The starting design was a nanobody set against a bacterial DUF1064 domain-containing protein, with all three CDRs touching a surface made of strands, the end of a helix and the loop after it. All structures and binding effects here were computed, and none was tested by experiment.

Target sequence: MRKRQKGTSKYGNKKTGGYDSRKEAKRAGELKMMMRAGLISNLREQVKYELIPAQYDMVGGKKKCIERSCSYIADFVYTDKYGNTIVEDTKGFRTEAYRIKKKLMLHIHGIKIREI

Starting nanobody: QGQLVESGGGLVQPGGSLRLSCADAGDPYALNNAAWYRQAPGKERELVARIDGARSTNYADFVKGRFTISRDNAKSTLYLQMNSLKPEDTAMYYCARLVNVYGDTTVAYWGQGTRVTVSA

A model of the two together, with the target as the first chain:
């Protein structure tokens, strides 16, 4: 999913132009302008990084999913003019779950998220 | 700490193809954010291609669509498919684990390399 599903906002964030918040919408516009100007490239939105895969076990002789996967969804991912990959998070409110996912992003993917 | 091991290098004629592989048996996360670099004799080591866990990729300009980086997560193996090889592609090819800190991409550690020679 490149965009959040309908009704997935945890804190009642108002969608703006298909984004979860006005801050995210503003940042998307800025990044698209920068890409047109050649300052960044390969802009992607709502990029999923898997942290923990789905877990299965045998229950009653059948394979059953006992834990769904855990992922971090980055608002924006792009390449800067130096070739660095930038992973941005623009949320105005960051939950305890986000703080855990931030730690896992560094541990599992070697990525320290850029918080806007 | 893991150790990256490359394979698949060799001698090939111009226009030929090779597929390089890289694995790290000691670190299951090593290839989630990884790259291929190369170093020709007398030259500096240079980026060829990179990939992360969300399949964000970047290629050096000299690749011009000839090479493809990929990863098989089930096998924990990184690949570089090299097509339309030219003599100037002759180099030692290195696998590297990457770390991105606030956008600064650095190499955490390198493999020992595999040699690619393209000659008539």

Numbering runs sequentially along each chain and follows no antibody scheme. In CDR1, Y29, N32 and N33 met the target's helix at H107, I108 and H109. CDR2 lay across target strand residues R44, Y49 and G83, while CDR3 reached the target's N84, T85 and the loop from G110 to K112. This design was the first running best.

Round 1 swapped N to L at position 100 and D to A at position 104, in CDR3. N100 had hydrogen bonded to the backbone of target T85, paired main chains with G110 and K112, and rested on I111; D104 had only grazed target N84. The predicted consequence was weaker binding. No reliable pose emerged. Leucine lacks asparagine's hydrogen-bonding amide, but either swap could have been responsible.

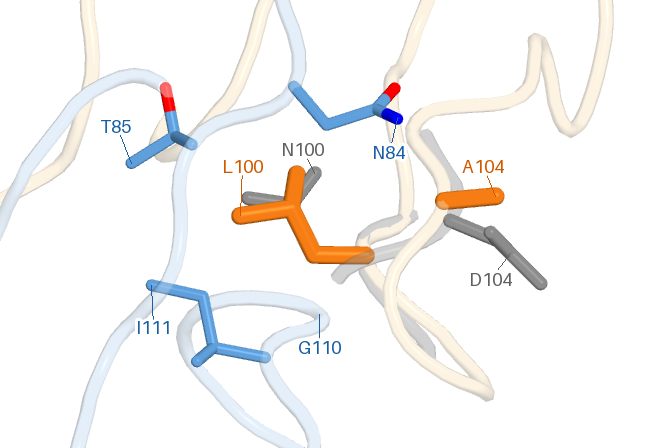
N to L at position 100 and D to A at position 104 beside target N84, T85, G110 and I111, with old side chains gray, new ones orange and target residues blue. The close-ups each come from a single predicted structure, whose polar contacts are dashed; the discussion ignores those that don't recur across predictions.

Round 2 swapped N to Q at both positions 33 and 100, whose asparagines had bonded to the backbones of target H109 and T85, respectively. This pair tended to worsen predicted binding greatly. The binder could not be placed with confidence. Glutamine keeps the amide but adds a carbon, so reach may have mattered at one or both sites.

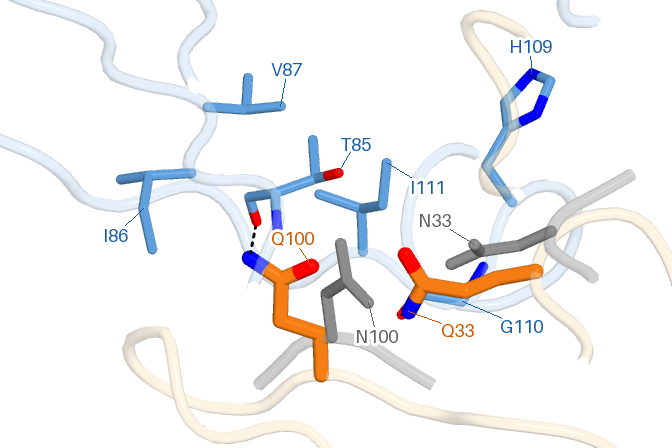
N to Q at positions 33 and 100, near target T85, H109, G110 and I111.

Round 3 swapped D to T at position 52 and G to E at position 53, in CDR2. D52 had leaned on and hydrogen bonded to target Y49, and G53 had brushed target Y49 and H109. The variant was predicted to be strongly affinity-lowering. Its pose was uncertain, leaving a lost bond and added bulk as equally plausible causes.

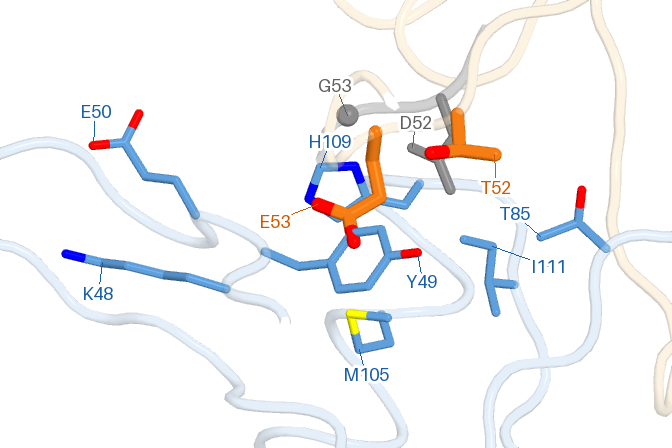
D to T at position 52 and G to E at position 53, laid onto the earlier pose near target Y49 and H109.

Round 4 swapped A to Q at position 54 in CDR2 and V to W at position 101 in CDR3. A54 had touched target Y49 and bonded through its backbone to R44; V101 had scarcely reached target K112. When modeled, the pair appeared to impair binding severely. Either larger side chain might have crowded the interface, but no dependable pose showed which.

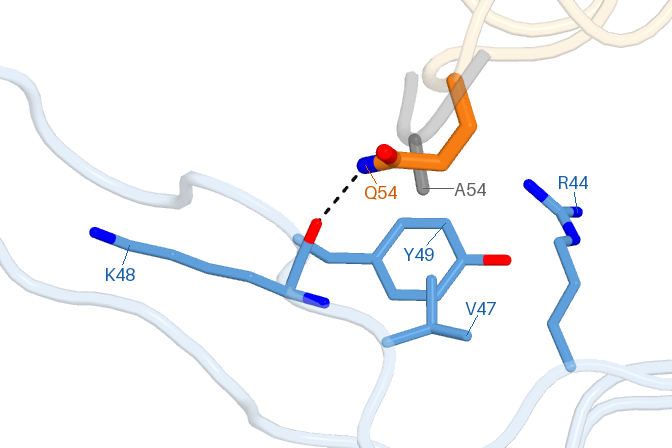
A to Q at position 54, with target R44, V47, K48 and Y49.

Round 5 swapped R to K at position 50 in CDR2 and Y to A at position 102 in CDR3. R50 had bonded to the backbone of target G83, and Y102 had lain against target K112. Here predicted binding improved greatly, and both swaps entered the running best. K50 kept the G83 bond and added one to target T85, A102 made no lasting contact, and binder T105 lost a bond to target N84. Lysine may have fitted this strand better, though the round did not separate the swaps.

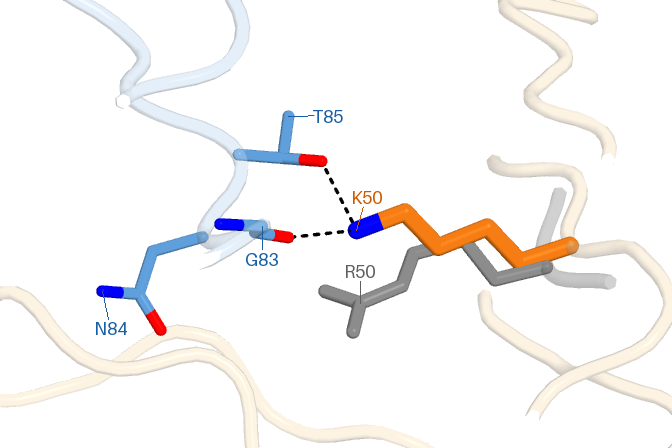
R to K at position 50, with target G83, N84 and T85.

Round 6 swapped S to I at position 56 in CDR2, where serine had hydrogen bonded to target R44. The change seemed to help predicted binding and was carried forward. I56 settled against target R44 and V47, suggesting that covering valine and arginine's nonpolar stem was worth more than the polar bond.

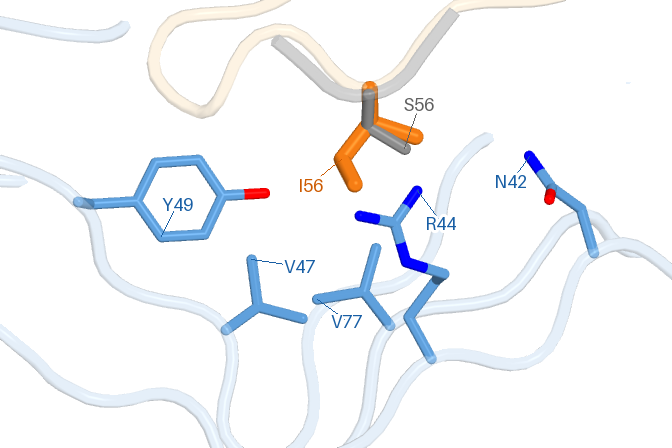
S to I at position 56, with target R44, V47, Y49 and V77.

Round 7 swapped K to G at position 50, where lysine had bonded to target G83 and T85. The computed consequence was weakened binding. G50 held no steady contact, and binder N58 lost its bond to target T79. New packing by binder I56 and V101 apparently did not make up for these polar links.

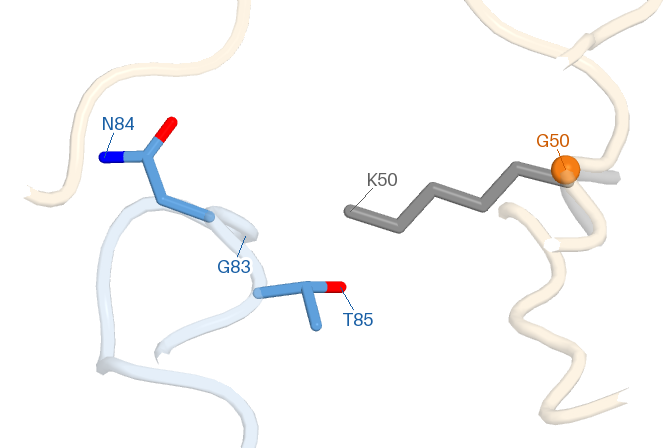
K to G at position 50, with target G83, N84 and T85.

Round 8 swapped N to I at position 100, where asparagine had bridged target T85 and the loop from G110 to K112. In the predictions, this tended to make binding far worse. I100 touched target T85 and I111 and still paired with G110, but lost the bonds to T85 and K112. A branched, nonpolar side chain probably suited this exposed backbone poorly.

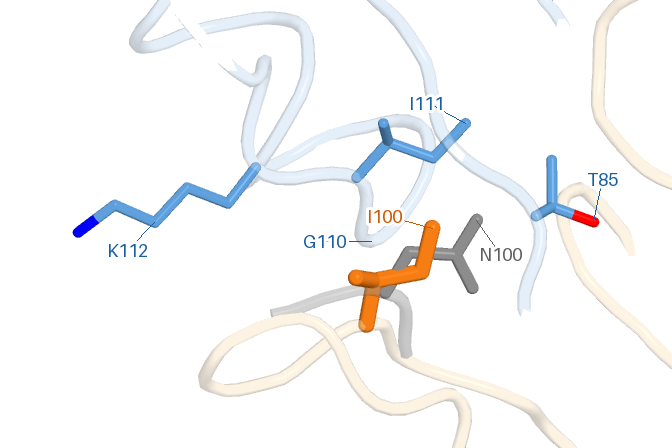
N to I at position 100, with target T85, G110, I111 and K112.

Round 9 swapped G to P at position 103 in CDR3, whose backbone had bonded to target N84. The variant was predicted to be roughly affinity-preserving and was not kept. P103 made the same bond, so the loop apparently tolerated a rigid residue there.

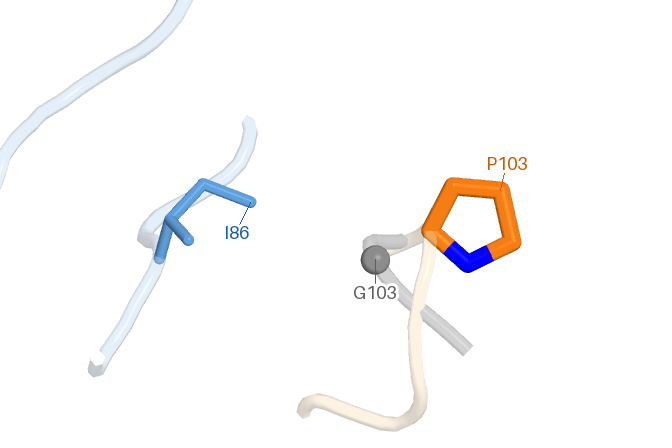
G to P at position 103, with target I86.

Round 10 swapped K to R at position 50 and D to T at position 104. K50 had bonded to target G83 and T85, while D104 had skimmed target N84. As modeled, the pair appeared to leave binding about the same, and the running best stood. Both new residues kept those contacts; binder I56 and V101 gained packing, and N100 lost its bond to target T85. Arginine thus seemed workable too, which left the gain in round 5 poorly explained.

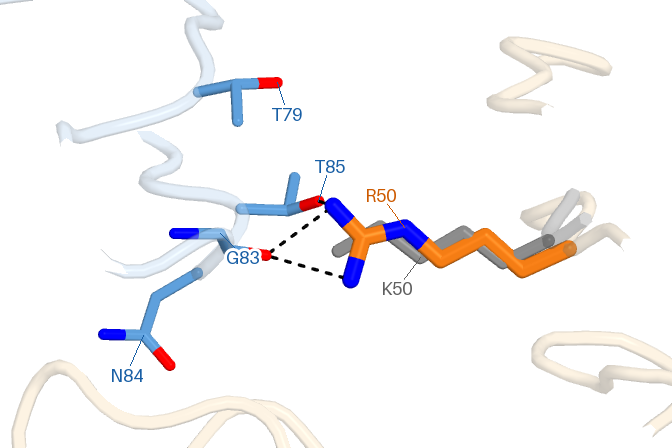
K to R at position 50, with target T79, G83, N84 and T85.

Round 11 swapped G to I at position 53, where glycine had lightly touched target Y49 and H109. For this swap, predicted binding worsened sharply. No convincing pose was found, perhaps because isoleucine had no room beside those rings.

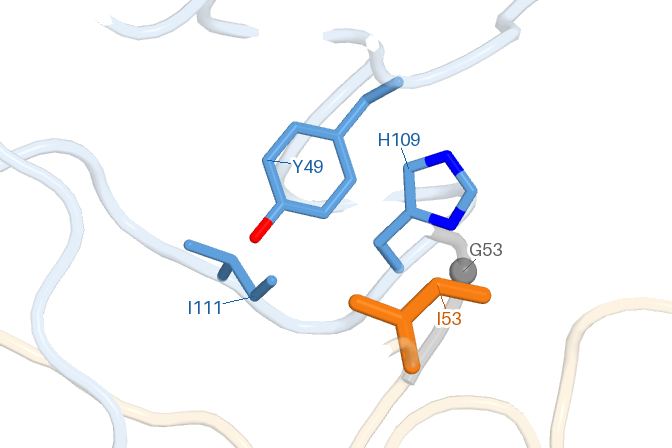
G to I at position 53, with target Y49, H109 and I111.

Round 12 swapped D to W at position 52, where aspartate had bonded to and rested against target Y49. The change seemed to hurt modeled binding badly. The pose was unresolved, but a bulky indole was probably a poor substitute for a small hydrogen-bond acceptor.

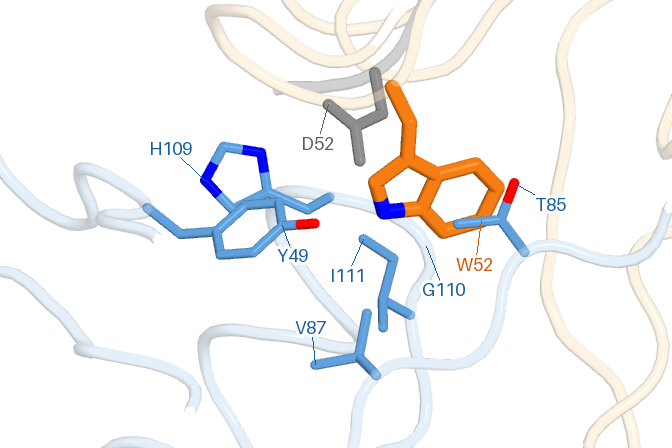
D to W at position 52, laid onto the earlier pose near target Y49, T85, V87 and H109.

Round 13 swapped N to V at position 100 and T to G at position 105. N100 had linked target T85 with the loop, and T105 had bonded to target N84 and T85. The predicted consequence was much weaker binding. V100 retained only the main-chain pairing with target G110 and K112, and G105 hardly met N84. Either swap may have loosened CDR3's hold on the strand.

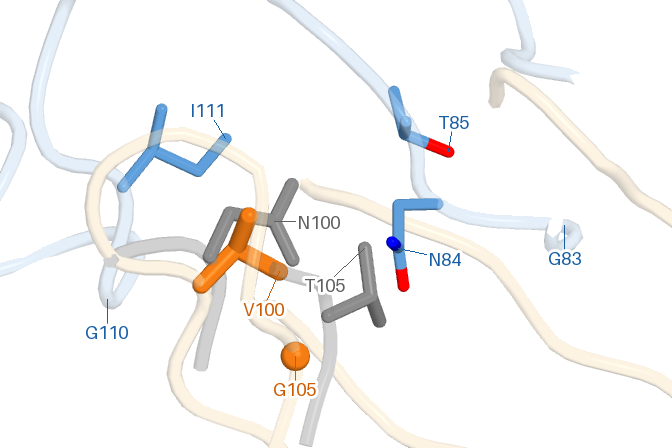
N to V at position 100 and T to G at position 105, with target N84, T85, G110 and I111.

Round 14 swapped N to M at position 33 in CDR1, where asparagine had bonded to the backbone of target H109. This tended to worsen computed binding greatly. There was no trustworthy pose, though methionine's lack of an amide for the helix end offered a likely reason.

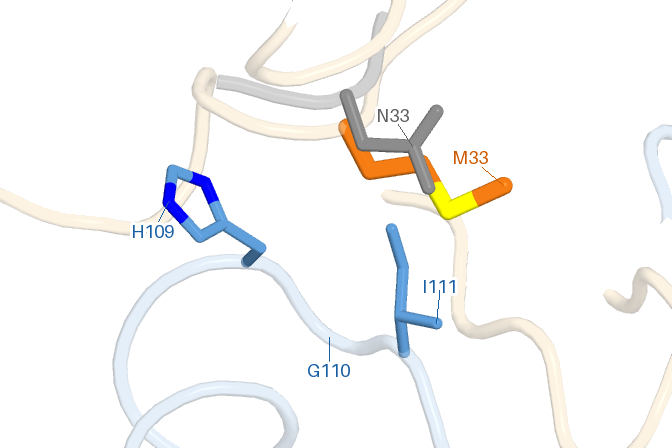
N to M at position 33, with target H109, G110 and I111.

Round 15 swapped V to R at position 99 in CDR3, which had only brushed target G110. The variant came out as roughly affinity-preserving in the predictions and was not adopted. R99 merely grazed target L106 and G110, suggesting a peripheral position.

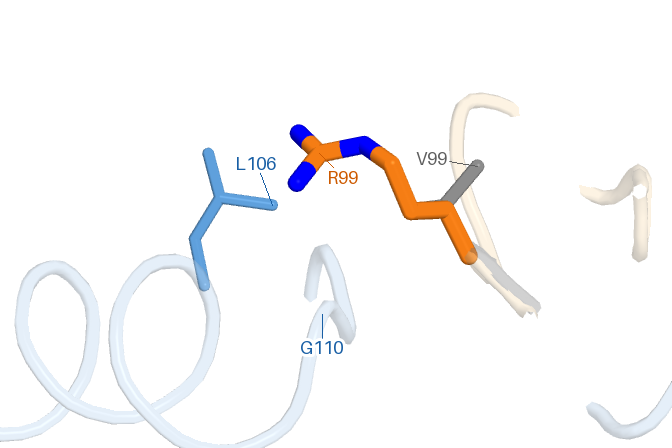
V to R at position 99, with target L106 and G110.

Round 16 swapped A to L at position 54, where alanine had sat against target Y49. Once modeled, it appeared to impair binding heavily. L54 reached target R44, V47 and Y49, and new bonds formed elsewhere, but binder D52 lost its hold on Y49 and binder N32 its packing on target H109. The extra bulk probably displaced more valuable contacts.

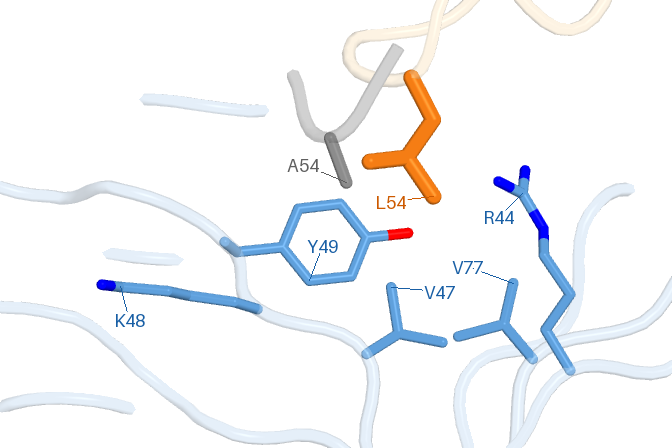
A to L at position 54, with target R44, V47, Y49 and V77.

Round 17 swapped N to W at position 100, replacing the amide that had bonded to target T85. Here predicted binding worsened. W100 paired with target G110 and lay on K112, while binder G103 and T105 lost bonds to the target strand at N84 and T85. The ring's packing may have partly offset the lost polar contacts.

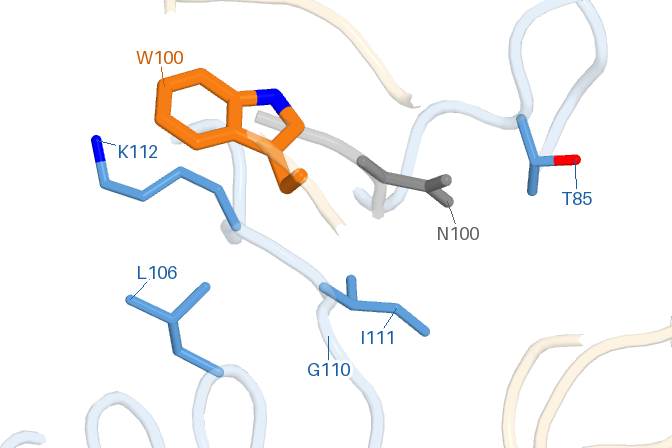
N to W at position 100, with target T85, G110, I111 and K112.

Round 18 swapped A to Y at position 102, restoring the starting residue where alanine had made no steady contact. The change seemed to help predicted binding and joined the running best. Y102 lay against target K112 and I113, and its backbone bonded to K112 and R114. Binder I56 gained target V77 and binder N58 gained target T85, although G103 and T105 lost their bonds to that strand. The broad ring probably helped seat CDR3 along the target's loop.

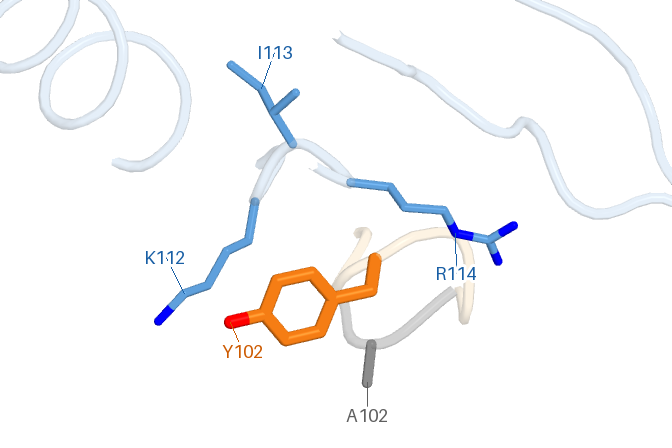
A to Y at position 102, with target K112, I113 and R114.

Round 19 swapped G to A at position 53, where glycine had just reached target Y49 and H109. The predicted consequence was far weaker binding. A53 nestled against both rings, so its contacts did not explain the loss. Tight space, or a backbone shape open only to glycine, would fit every variant tried there.

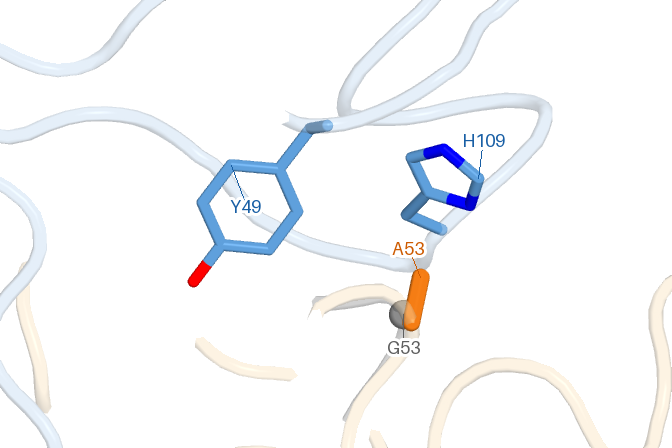
G to A at position 53, with target Y49 and H109.

The best design overall came from round 18 and differed from the start by R to K at position 50 and S to I at position 56. It was predicted to bind far better than the start, with a confidently modeled interface.

Final nanobody: QGQLVESGGGLVQPGGSLRLSCADAGDPYALNNAAWYRQAPGKERELVAKIDGARITNYADFVKGRFTISRDNAKSTLYLQMNSLKPEDTAMYYCARLVNVYGDTTVAYWGQGTRVTVSA

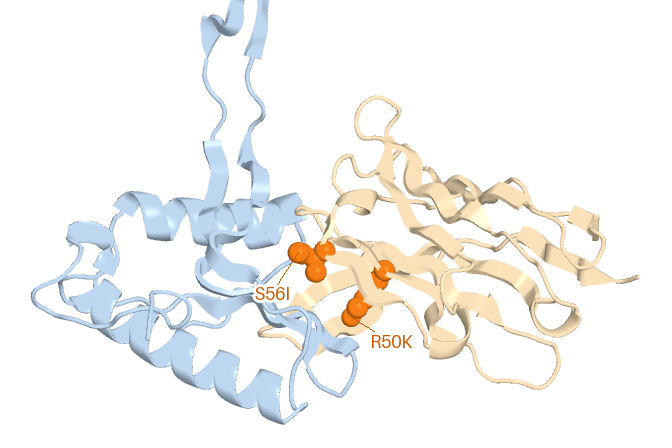
The whole final complex, with the target pale blue, the binder pale orange and the side chains that differ from the start as orange spheres.

The predictions favored a binder that met this target's exposed backbone with short polar side chains: N33 at target H109, and N100 between target T85 and the loop from G110 to K112. Around target Y49 they favored a compact CDR2, with aspartate at 52, glycine at 53 and alanine at 54. Binder position 50 suited a long hydrogen-bond donor near target G83, with lysine in the best design and arginine not ruled out. Larger packing groups paid off as isoleucine at 56, against target R44 and V77, and tyrosine at 102, along target K112 and I113. Binder positions 99 and 103 each tolerated the one swap tried.

The predictions argued against enlarging binder positions 52 to 54, removing the side chain at 50, or replacing the asparagines at 33 and 100, even where the substitute made new contacts of its own.